The target is Peptidase MA-like domain-containing protein, from Actinoplanes awajinensis (the sequence may be one domain of it).

Target sequence: MLAYASGQGKYGFDIVVRMSMFAGGKRDLRVTLQHEFGHAVTLMGIAPQRTFADRDTVLTEGIAEYIGEGAASPLRSERLPEVRRYLRDNAVLDLDFSWPRQESSVDTVSGAYGVGHFAVTCLVKKFGQDKMFAYFDARVRQGQDTDRASETVFGKPWQTVSSDCAAWIYKTAGVKR

Starting binder, the first current lead: MDDDELRLRIDVEKEIDEETGREQLPVTITLTLYDEDGGVIKSRSKRLRIDDPTFFISELFEAILRLFRDFMA

Predicted complex (target, then binder):
Amino acid sequence: MLAYASGQGKYGFDIVVRMSMFAGGKRDLRVTLQHEFGHAVTLMGIAPQRTFADRDTVLTEGIAEYIGEGAASPLRSERLPEVRRYLRDNAVLDLDFSWPRQESSVDTVSGAYGVGHFAVTCLVKKFGQDKMFAYFDARVRQGQDTDRASETVFGKPWQTVSSDCAAWIYKTAGVKR
Amino acid sequence: MDDDELRLRIDVEKEIDEETGREQLPVTITLTLYDEDGGVIKSRSKRLRIDDPTFFISELFEAILRLFRDFMA
Repeated sequence: MLAYASGQGKYGFDIVVRMSMFAGGKRDLRVTLQHEFGHAVTLMGIAPQRTFADRDTVLTEGIAEYIGEGAASPLRSERLPEVRRYLRDNAVLDLDFSWPRQESSVDTVSGAYGVGHFAVTCLVKKFGQDKMFAYFDARVRQGQDTDRASETVFGKPWQTVSSDCAAWIYKTAGVKR
Repeated sequence: MDDDELRLRIDVEKEIDEETGREQLPVTITLTLYDEDGGVIKSRSKRLRIDDPTFFISELFEAILRLFRDFMA
């Protein structure tokens, strides 16, 4: 995929898409652009020097996927076969799992994006979209303590919410844990 | 044509309404389509003001989607 989002200074974002990669399918272009727009919208206004924790990648990419797919069920995503393979090959015990390395296969990376989509969908189903965004804001945008943000927004410790959603992902995707 | 490039730029500026002293966040969103030689094929901008920080993300996202749909129509 030749689309990406980047921060520019205090209040600027650029999203760049090579149009030739989307010849023959306007749906794929829309989904890809909506994913990158999700990053721009959810990360706008954060200080330019801010470095995100590696463990925040699942939520950051999962929200972008959730937005990019228009909040559709992850069971209808084209990534579902790669999600099922990812879950068979990797123990996903929580929603803070390590993101695939840059040299990982395309299918592995696709699977991780789809698992992120499932993760955010779980939070939406359990607590509603407004609280899912509020948790993202508290934890990722504001950098609040993970458990304190979860207690404030969800009324539960993050470990409980996170592990319950990991189990929900396996059950929903139909993959034996 | 084959390597045309679409760029979305989001600029957020801070303004103070001199009469009320209220802080406002005008946002300009710009879509530009470039040919492979860097020439501008098409460009459209939209400026909006977001008055309620509680809805900033949702309002901005909806505005971007609307601009994109109009641009590609």

Every structure and binding outcome here is computed, not measured, so experiments could tell a different story.

## Arg7Lys/Ile57Gln/Phe68Leu

What happens when the binder takes Arg7Lys on its first strand and Ile57Gln and Phe68Leu on its helix, all at once? The triple mutant is predicted to be tolerated, with no clear gain or loss, so the current lead stays as it is. Arg7 rests against the target's Val16; Lys7 keeps that contact and adds a salt bridge with the target's Asp14. On the helix, Gln57 makes only a faint contact with Val41, where Ile57 packed well, and Leu68 keeps Leu33 but loses Arg30 and Phe37. Perhaps the new charge pairing offsets the thinner nonpolar contact, though the three effects cannot be separated.

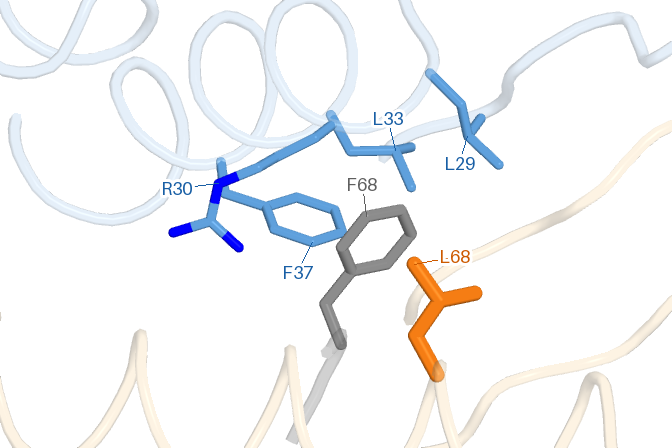
Phe68Leu beside the target's Leu29, Arg30, Leu33 and Phe37, with the old side chain in gray, the new one in orange and target residues in blue. Throughout, dashed lines are the polar contacts of just the one model drawn; some don't hold up in repeat predictions, and the text doesn't count them.

## Asp4Tyr

Asp4 sits in the loop before the binder's first strand. Does an aromatic ring serve better there than a small acid? The prediction shows no real difference, and Asp4 stays. Both residues pair backbone to backbone with the target's Met19, and both lie against its side chain. Since the contacts barely change, a level result is unsurprising; the larger ring seems to find no additional partner.

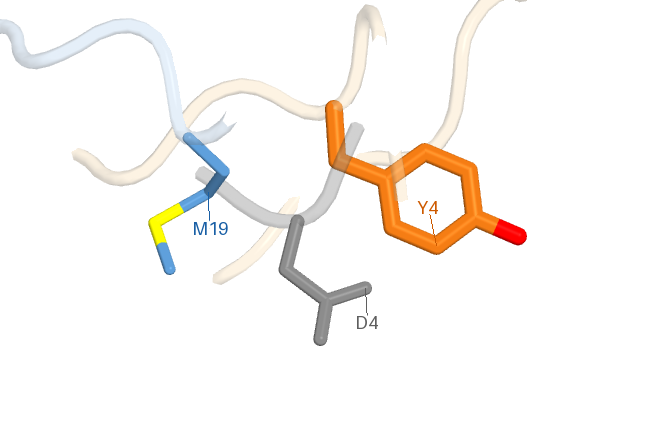
Asp4Tyr next to Met19 of the target.

## Asp11Trp

What if Asp11, on the first strand, becomes the largest side chain available? This mutant is expected to bind about as well as the current lead, and it is not carried forward. Asp11 only grazes the target's Tyr11 and Gly12, so little is given up by replacing it. Where Trp11 settles is not predicted with confidence, so its contacts cannot explain the result.

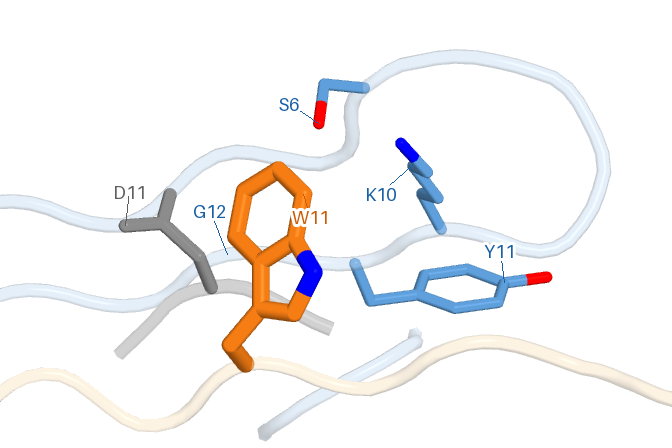
Asp11Trp near Ser6, Lys10, Tyr11 and Gly12 of the target.

## Glu5Lys/Leu33Lys

Two strand positions now receive a positive charge together: Glu5 on the first strand and Leu33 on the third. How does the double mutant fare? Binding is predicted to hold level, and the current lead remains unchanged. Before the replacements, Glu5 packs against the target's Val16, while Leu33 makes slight contact with Met19. Neither new lysine is placed reliably, so the model gives no contact-based reason for the tie.

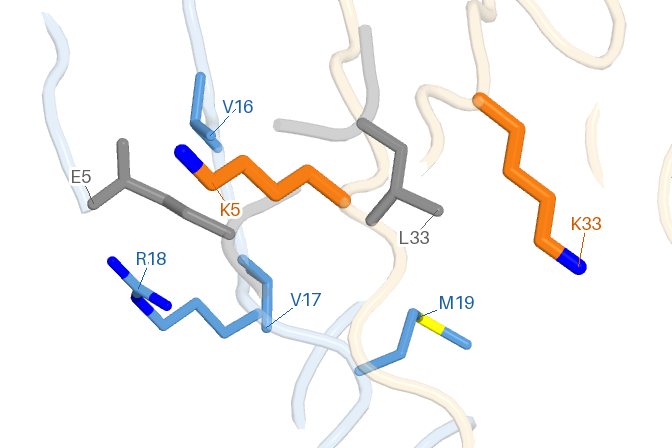
Glu5Lys and Leu33Lys with the target's Val16, Val17, Arg18 and Met19.

## Asp2Ala/Ile57Leu/Glu62Lys

Can one mutant combine a loop replacement, Asp2Ala, with two on the helix, Ile57Leu and Glu62Lys? It is predicted to improve binding by a large margin, and all three replacements enter the current lead. Ala2 gives up a backbone hydrogen bond with the target's Ser20. Leu57 moves from Val41 to Phe133, and Lys62 lightly touches Gln129, where Glu62 had no steady partner.

The whole binder also shifts: Leu6 reaches Phe37 and Phe55 reaches Asp130, while Val12, Phe61 and Ile64 each lose a contact. A nonpolar Leu57 against aromatic Phe133 may contribute, but no single replacement can claim the gain.

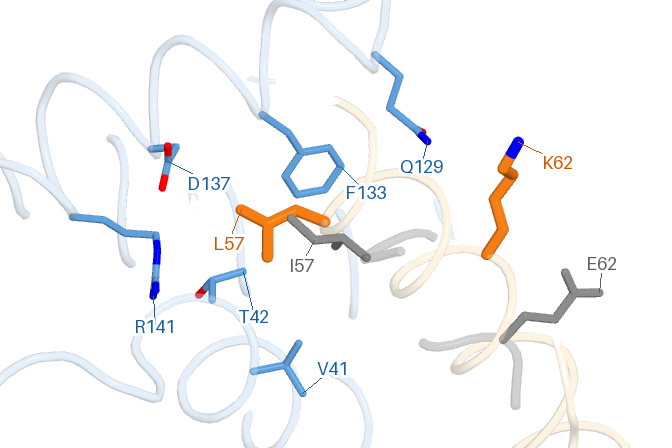
Ile57Leu and Glu62Lys with Val41, Thr42, Gln129, Phe133, Asp137 and Arg141 of the target.

## Ile10Ala

Ile10 lies mid-strand, pairing backbone to backbone with the target's Phe13 and packing on Met44. Should so much of its side chain be trimmed away? The replacement is predicted to be advantageous, and Ala10 joins the current lead. It keeps the backbone pairing and touches both Phe13 and Met44. Nearby, Arg7 now packs on Asp14 and Val12 on Tyr11, although Leu6 loses Phe37 and Leu8 loses Ile15. A small nonpolar side chain apparently suits this spot, but the mixed contacts do not fully show why.

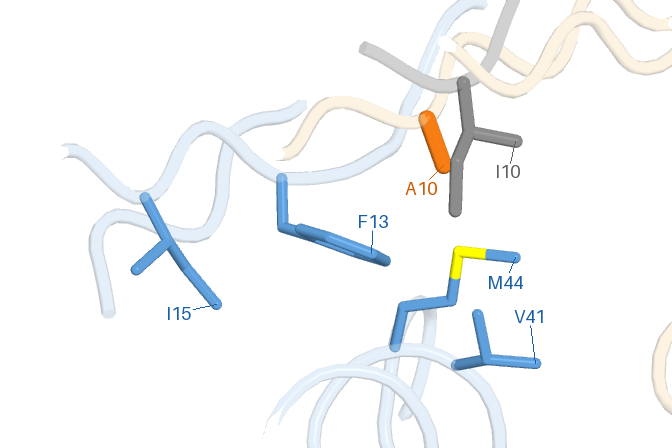
Ile10Ala with the target's Phe13, Ile15, Val41 and Met44.

## Glu5Ile/Phe55Lys/Leu65Lys

What follows from making strand residue Glu5 nonpolar while two nonpolar helix residues, Phe55 and Leu65, become lysines? A loss in binding is predicted, so none of the three is kept. Ile5 trades the target's Val16 for Arg18. Lys55 forms a salt bridge with Asp130, replacing the packing of Phe55. Leu65, however, had packed on Gly70 and made a hydrogen bond to Arg30 through its own backbone; Lys65 keeps only a trace of the Gly70 contact. That loss may outweigh the new salt bridge, though the mutant does not isolate it.

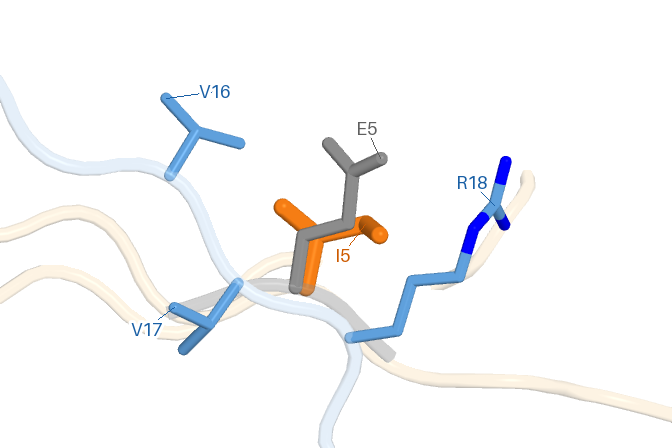
Glu5Ile near Val16, Val17 and Arg18 of the target.

## Glu5Val/Lys14Glu

Here Glu5 becomes nonpolar again, now as valine, while Lys14, in the loop after the first strand, changes its charge. Where does the pair lead? It is expected to be a much weaker binder, and the current lead stands. Val5 only skims the target strand that Glu5 packed against at Val16. Glu14 loses the backbone hydrogen bond that Lys14 shares with the target's Gly9, and Arg9 loses its salt bridge with Asp14. The damage may come from weakened strand contacts, but this pair cannot say which replacement starts it.

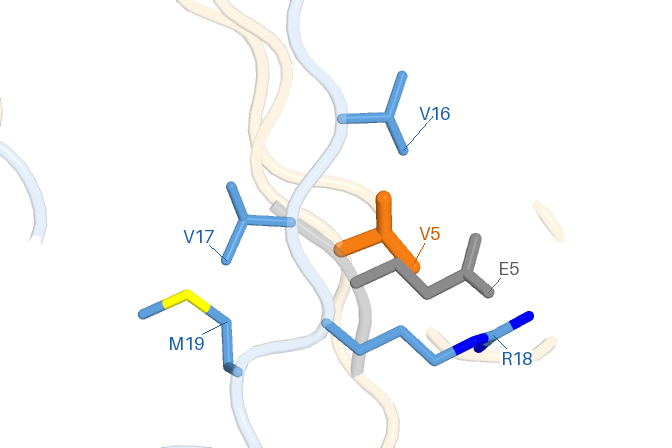
Glu5Val beside the target's Val16, Val17, Arg18 and Met19.

## Leu6Ile

Leucine and isoleucine contain the same atoms in different arrangements. Does that matter at position 6, on the first strand? The replacement is predicted to be severely damaging, and Leu6 stays. Both side chains pack on the target's Met19, and both residues pair through the backbone with Val17, but only Leu6 also packs on Leu33. Elsewhere, Arg7 loses its salt bridge with Asp14. Side-chain shape, rather than polarity, is the likely issue, since both residues are equally nonpolar.

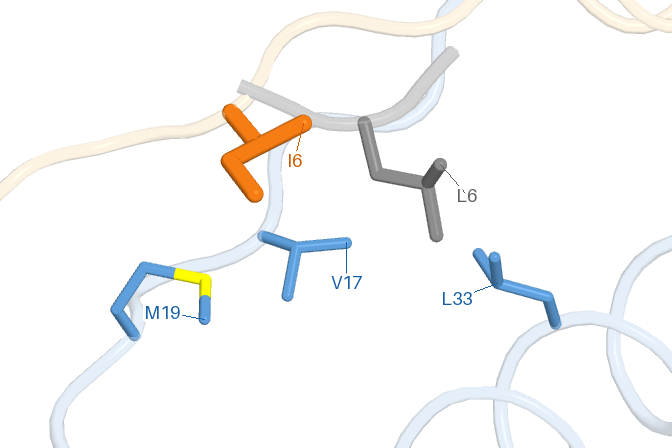
Leu6Ile with Val17, Met19 and Leu33 of the target.

## Arg7Val/Lys14Val

What if two positive side chains, Arg7 on the strand and Lys14 in the loop, both become valine? Binding is predicted to be impaired, and both replacements are dropped. Arg7 packs on the target's Val16 and holds a salt bridge with Asp14; Val7 has no steady partner. Val14 packs on Tyr11 but lacks the backbone bond with Gly9. New salt bridges from the binder's Arg22 and Glu23, to Asp137 and Arg141, do not rescue the mutant. An uncharged valine cannot replace arginine's pairing with Asp14, a probable part of the loss.

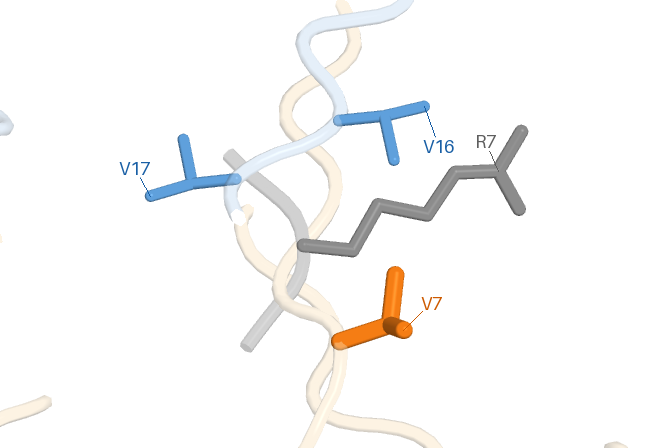
Arg7Val near the target's Val16 and Val17, with the old binder laid onto the new pose.

## Phe55Leu/Met72Phe

Two helix positions change together: Phe55 gives up its ring, while Met72, near the chain's end, acquires one. What is the net effect? The double mutant is expected to be a stronger binder, and it becomes the current lead. Leu55 still packs on the target's Asp130. Phe72 extends Met72's contact with Arg30 to include Leu29 and Leu33, and Ser58 gains a hydrogen bond to Gln129. The broader nonpolar contact at position 72 is a plausible source of the gain, but the replacements are not tested apart.

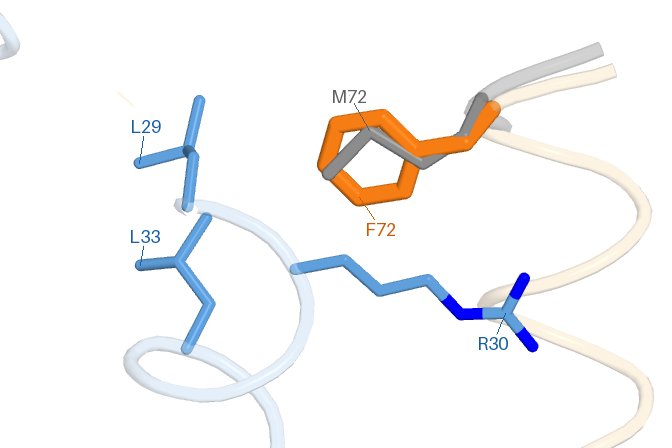
Met72Phe with Leu29, Arg30 and Leu33 of the target.

## Ile64Gly

How much does the side chain of Ile64, on the helix, contribute? Removing it is predicted to weaken binding, so Ile64 remains. In the current lead it packs on the target's Phe37 and Val41; Gly64 barely meets Phe37. The binder's Ile29 and Leu31, on its third strand, also lose Phe37. The simplest inference is that glycine leaves this nonpolar patch poorly covered.

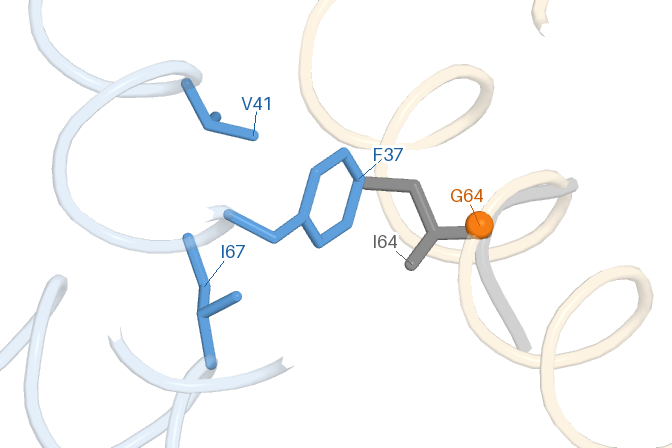
Ile64Gly with the target's Phe37, Val41 and Ile67.

## Thr54Asp

Thr54, near the start of the helix, only brushes the target's Asp130 and Ala134. Can such a lightly engaged residue accept a negative charge? The prediction is a large loss, and Thr54 is retained. Asp54 has the same faint contacts, but it now places a negative charge near the negative Asp130, so repulsion is a reasonable suspicion. Farther away, Arg7 loses its salt bridge with Asp14 and Ala10 its contact with Met44, changes that the local view alone does not explain.

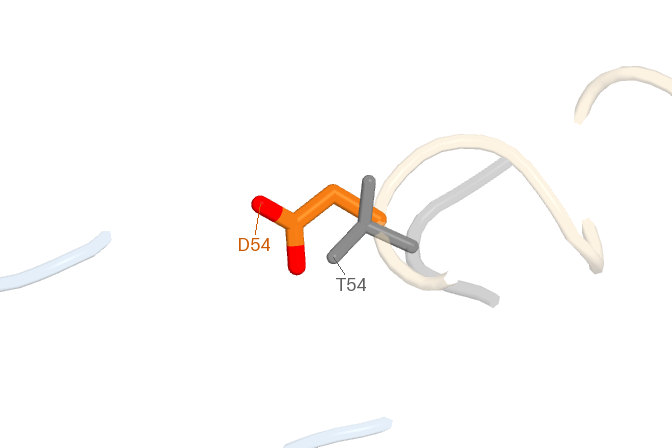
Thr54Asp on the binder's helix, where no target residue is close enough to be drawn.

## Asp3Asn/Leu57Met

What if loop residue Asp3 loses its charge while helix residue Leu57 becomes the more flexible methionine? Together, the replacements are predicted to impair binding badly, and neither is adopted. Met57 keeps Leu57's contacts with the target's Phe133 and Phe136 and adds Thr42 and Arg141. Asn3, by contrast, loses Asp3's hydrogen bond to Ser20, and Ser58 loses its contacts with Gln129, Asp130 and Phe133. Those lost polar contacts may matter more than the additional packing, but the two replacements remain entangled.

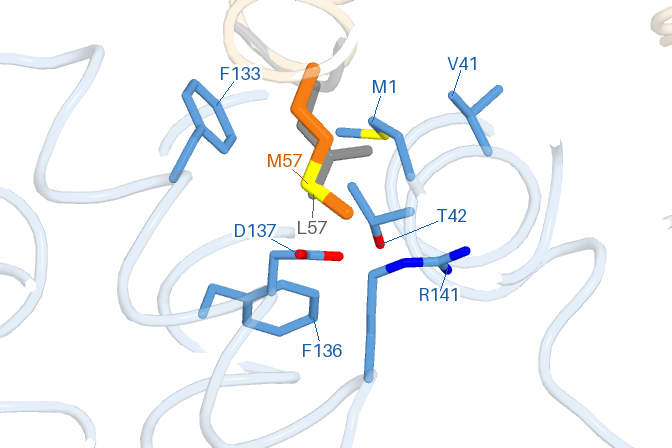
Leu57Met with Met1, Val41, Thr42, Phe133, Phe136, Asp137 and Arg141 of the target.

## Lys14Glu

Lys14Glu has appeared once already, alongside Glu5Val. What does it do alone? By itself it is predicted to be strongly damaging, and Lys14 stays. Glu14 has no steady contact with the target, so the backbone bond with Gly9 disappears. Val12's backbone bond with Tyr11 goes too, as does Arg9's salt bridge with Asp14. Reversing the charge beside a target segment that includes Lys10 might be expected to help, yet the lost strand pairing seems to count for more.

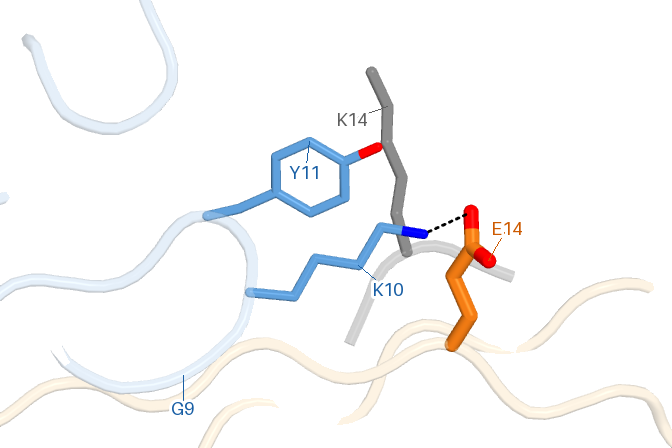
Lys14Glu near the target's Gly9, Lys10 and Tyr11.

## Asp3Gly/Asp11Thr

Finally, what if Asp3 loses its side chain in the loop while Asp11, on the strand, becomes threonine? A large loss in binding is predicted, leaving the current lead in place. Gly3 cannot supply the side-chain hydrogen bond that Asp3 offers Ser20. Thr11 does gain packing on the target's Lys10, but Asp4 loses Met19 and Val12 loses Tyr11. The missing polar contact at position 3 may contribute, with the share of each replacement unresolved.

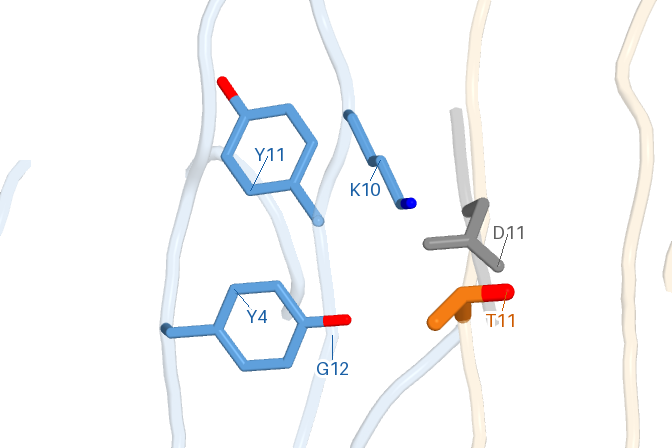
Asp11Thr with Tyr4, Lys10, Tyr11 and Gly12 of the target.

## What this target wants from a binder

The best design overall is therefore the lead formed by Phe55Leu/Met72Phe, which also carries Asp2Ala, Ile10Ala, Ile57Leu and Glu62Lys. It is predicted to bind far better than the starting design.

Final binder: MADDELRLRADVEKEIDEETGREQLPVTITLTLYDEDGGVIKSRSKRLRIDDPTLFLSELFKAILRLFRDFFA

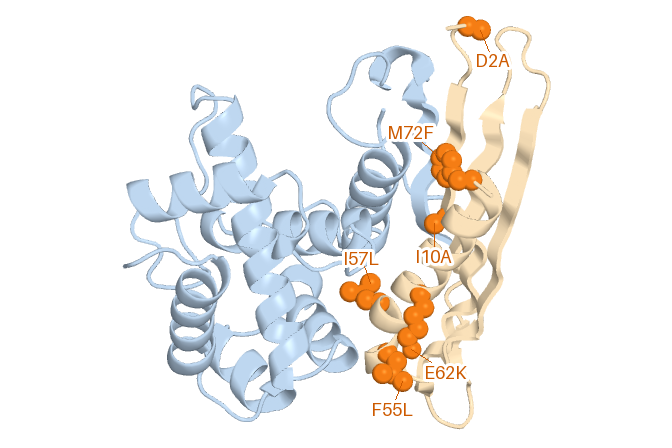
The whole final complex, with the target in pale blue, the binder in pale orange and the side chains that differ from the start as orange spheres.

So what do the predictions favor? Along the first strand, they favor steady backbone pairing with the target's strand, from Leu6 to Lys14. Leucine at position 6 and a small alanine at position 10 have the clearest support, since each was tested alone. A positive residue at position 7 looks sensible opposite Asp14: lysine is tolerated within a trio, while valine appears in a weaker pair. Lys14 is best kept, because glutamate is damaging even alone.

On the helix, the predictions favor nonpolar side chains facing the target's nonpolar and aromatic residues. Ile64 is the best supported, covering Phe37 and Val41. Leu57 near Phe133 and Phe72 near Leu29 and Leu33 fit the same pattern, but both arrived in combinations.

What should be avoided? Chiefly, a negative charge at position 54, near Asp130, and the loss of side-chain bulk at position 64. Replacing Asp3 looks risky, since both mutants that do so lose its bond to Ser20 and fare much worse, though each carries a second change. Positions 4 and 11 appear more forgiving: Asp4Tyr and Asp11Trp are each tolerated alone. Position 5 remains unsettled, because its replacements were never tested by themselves.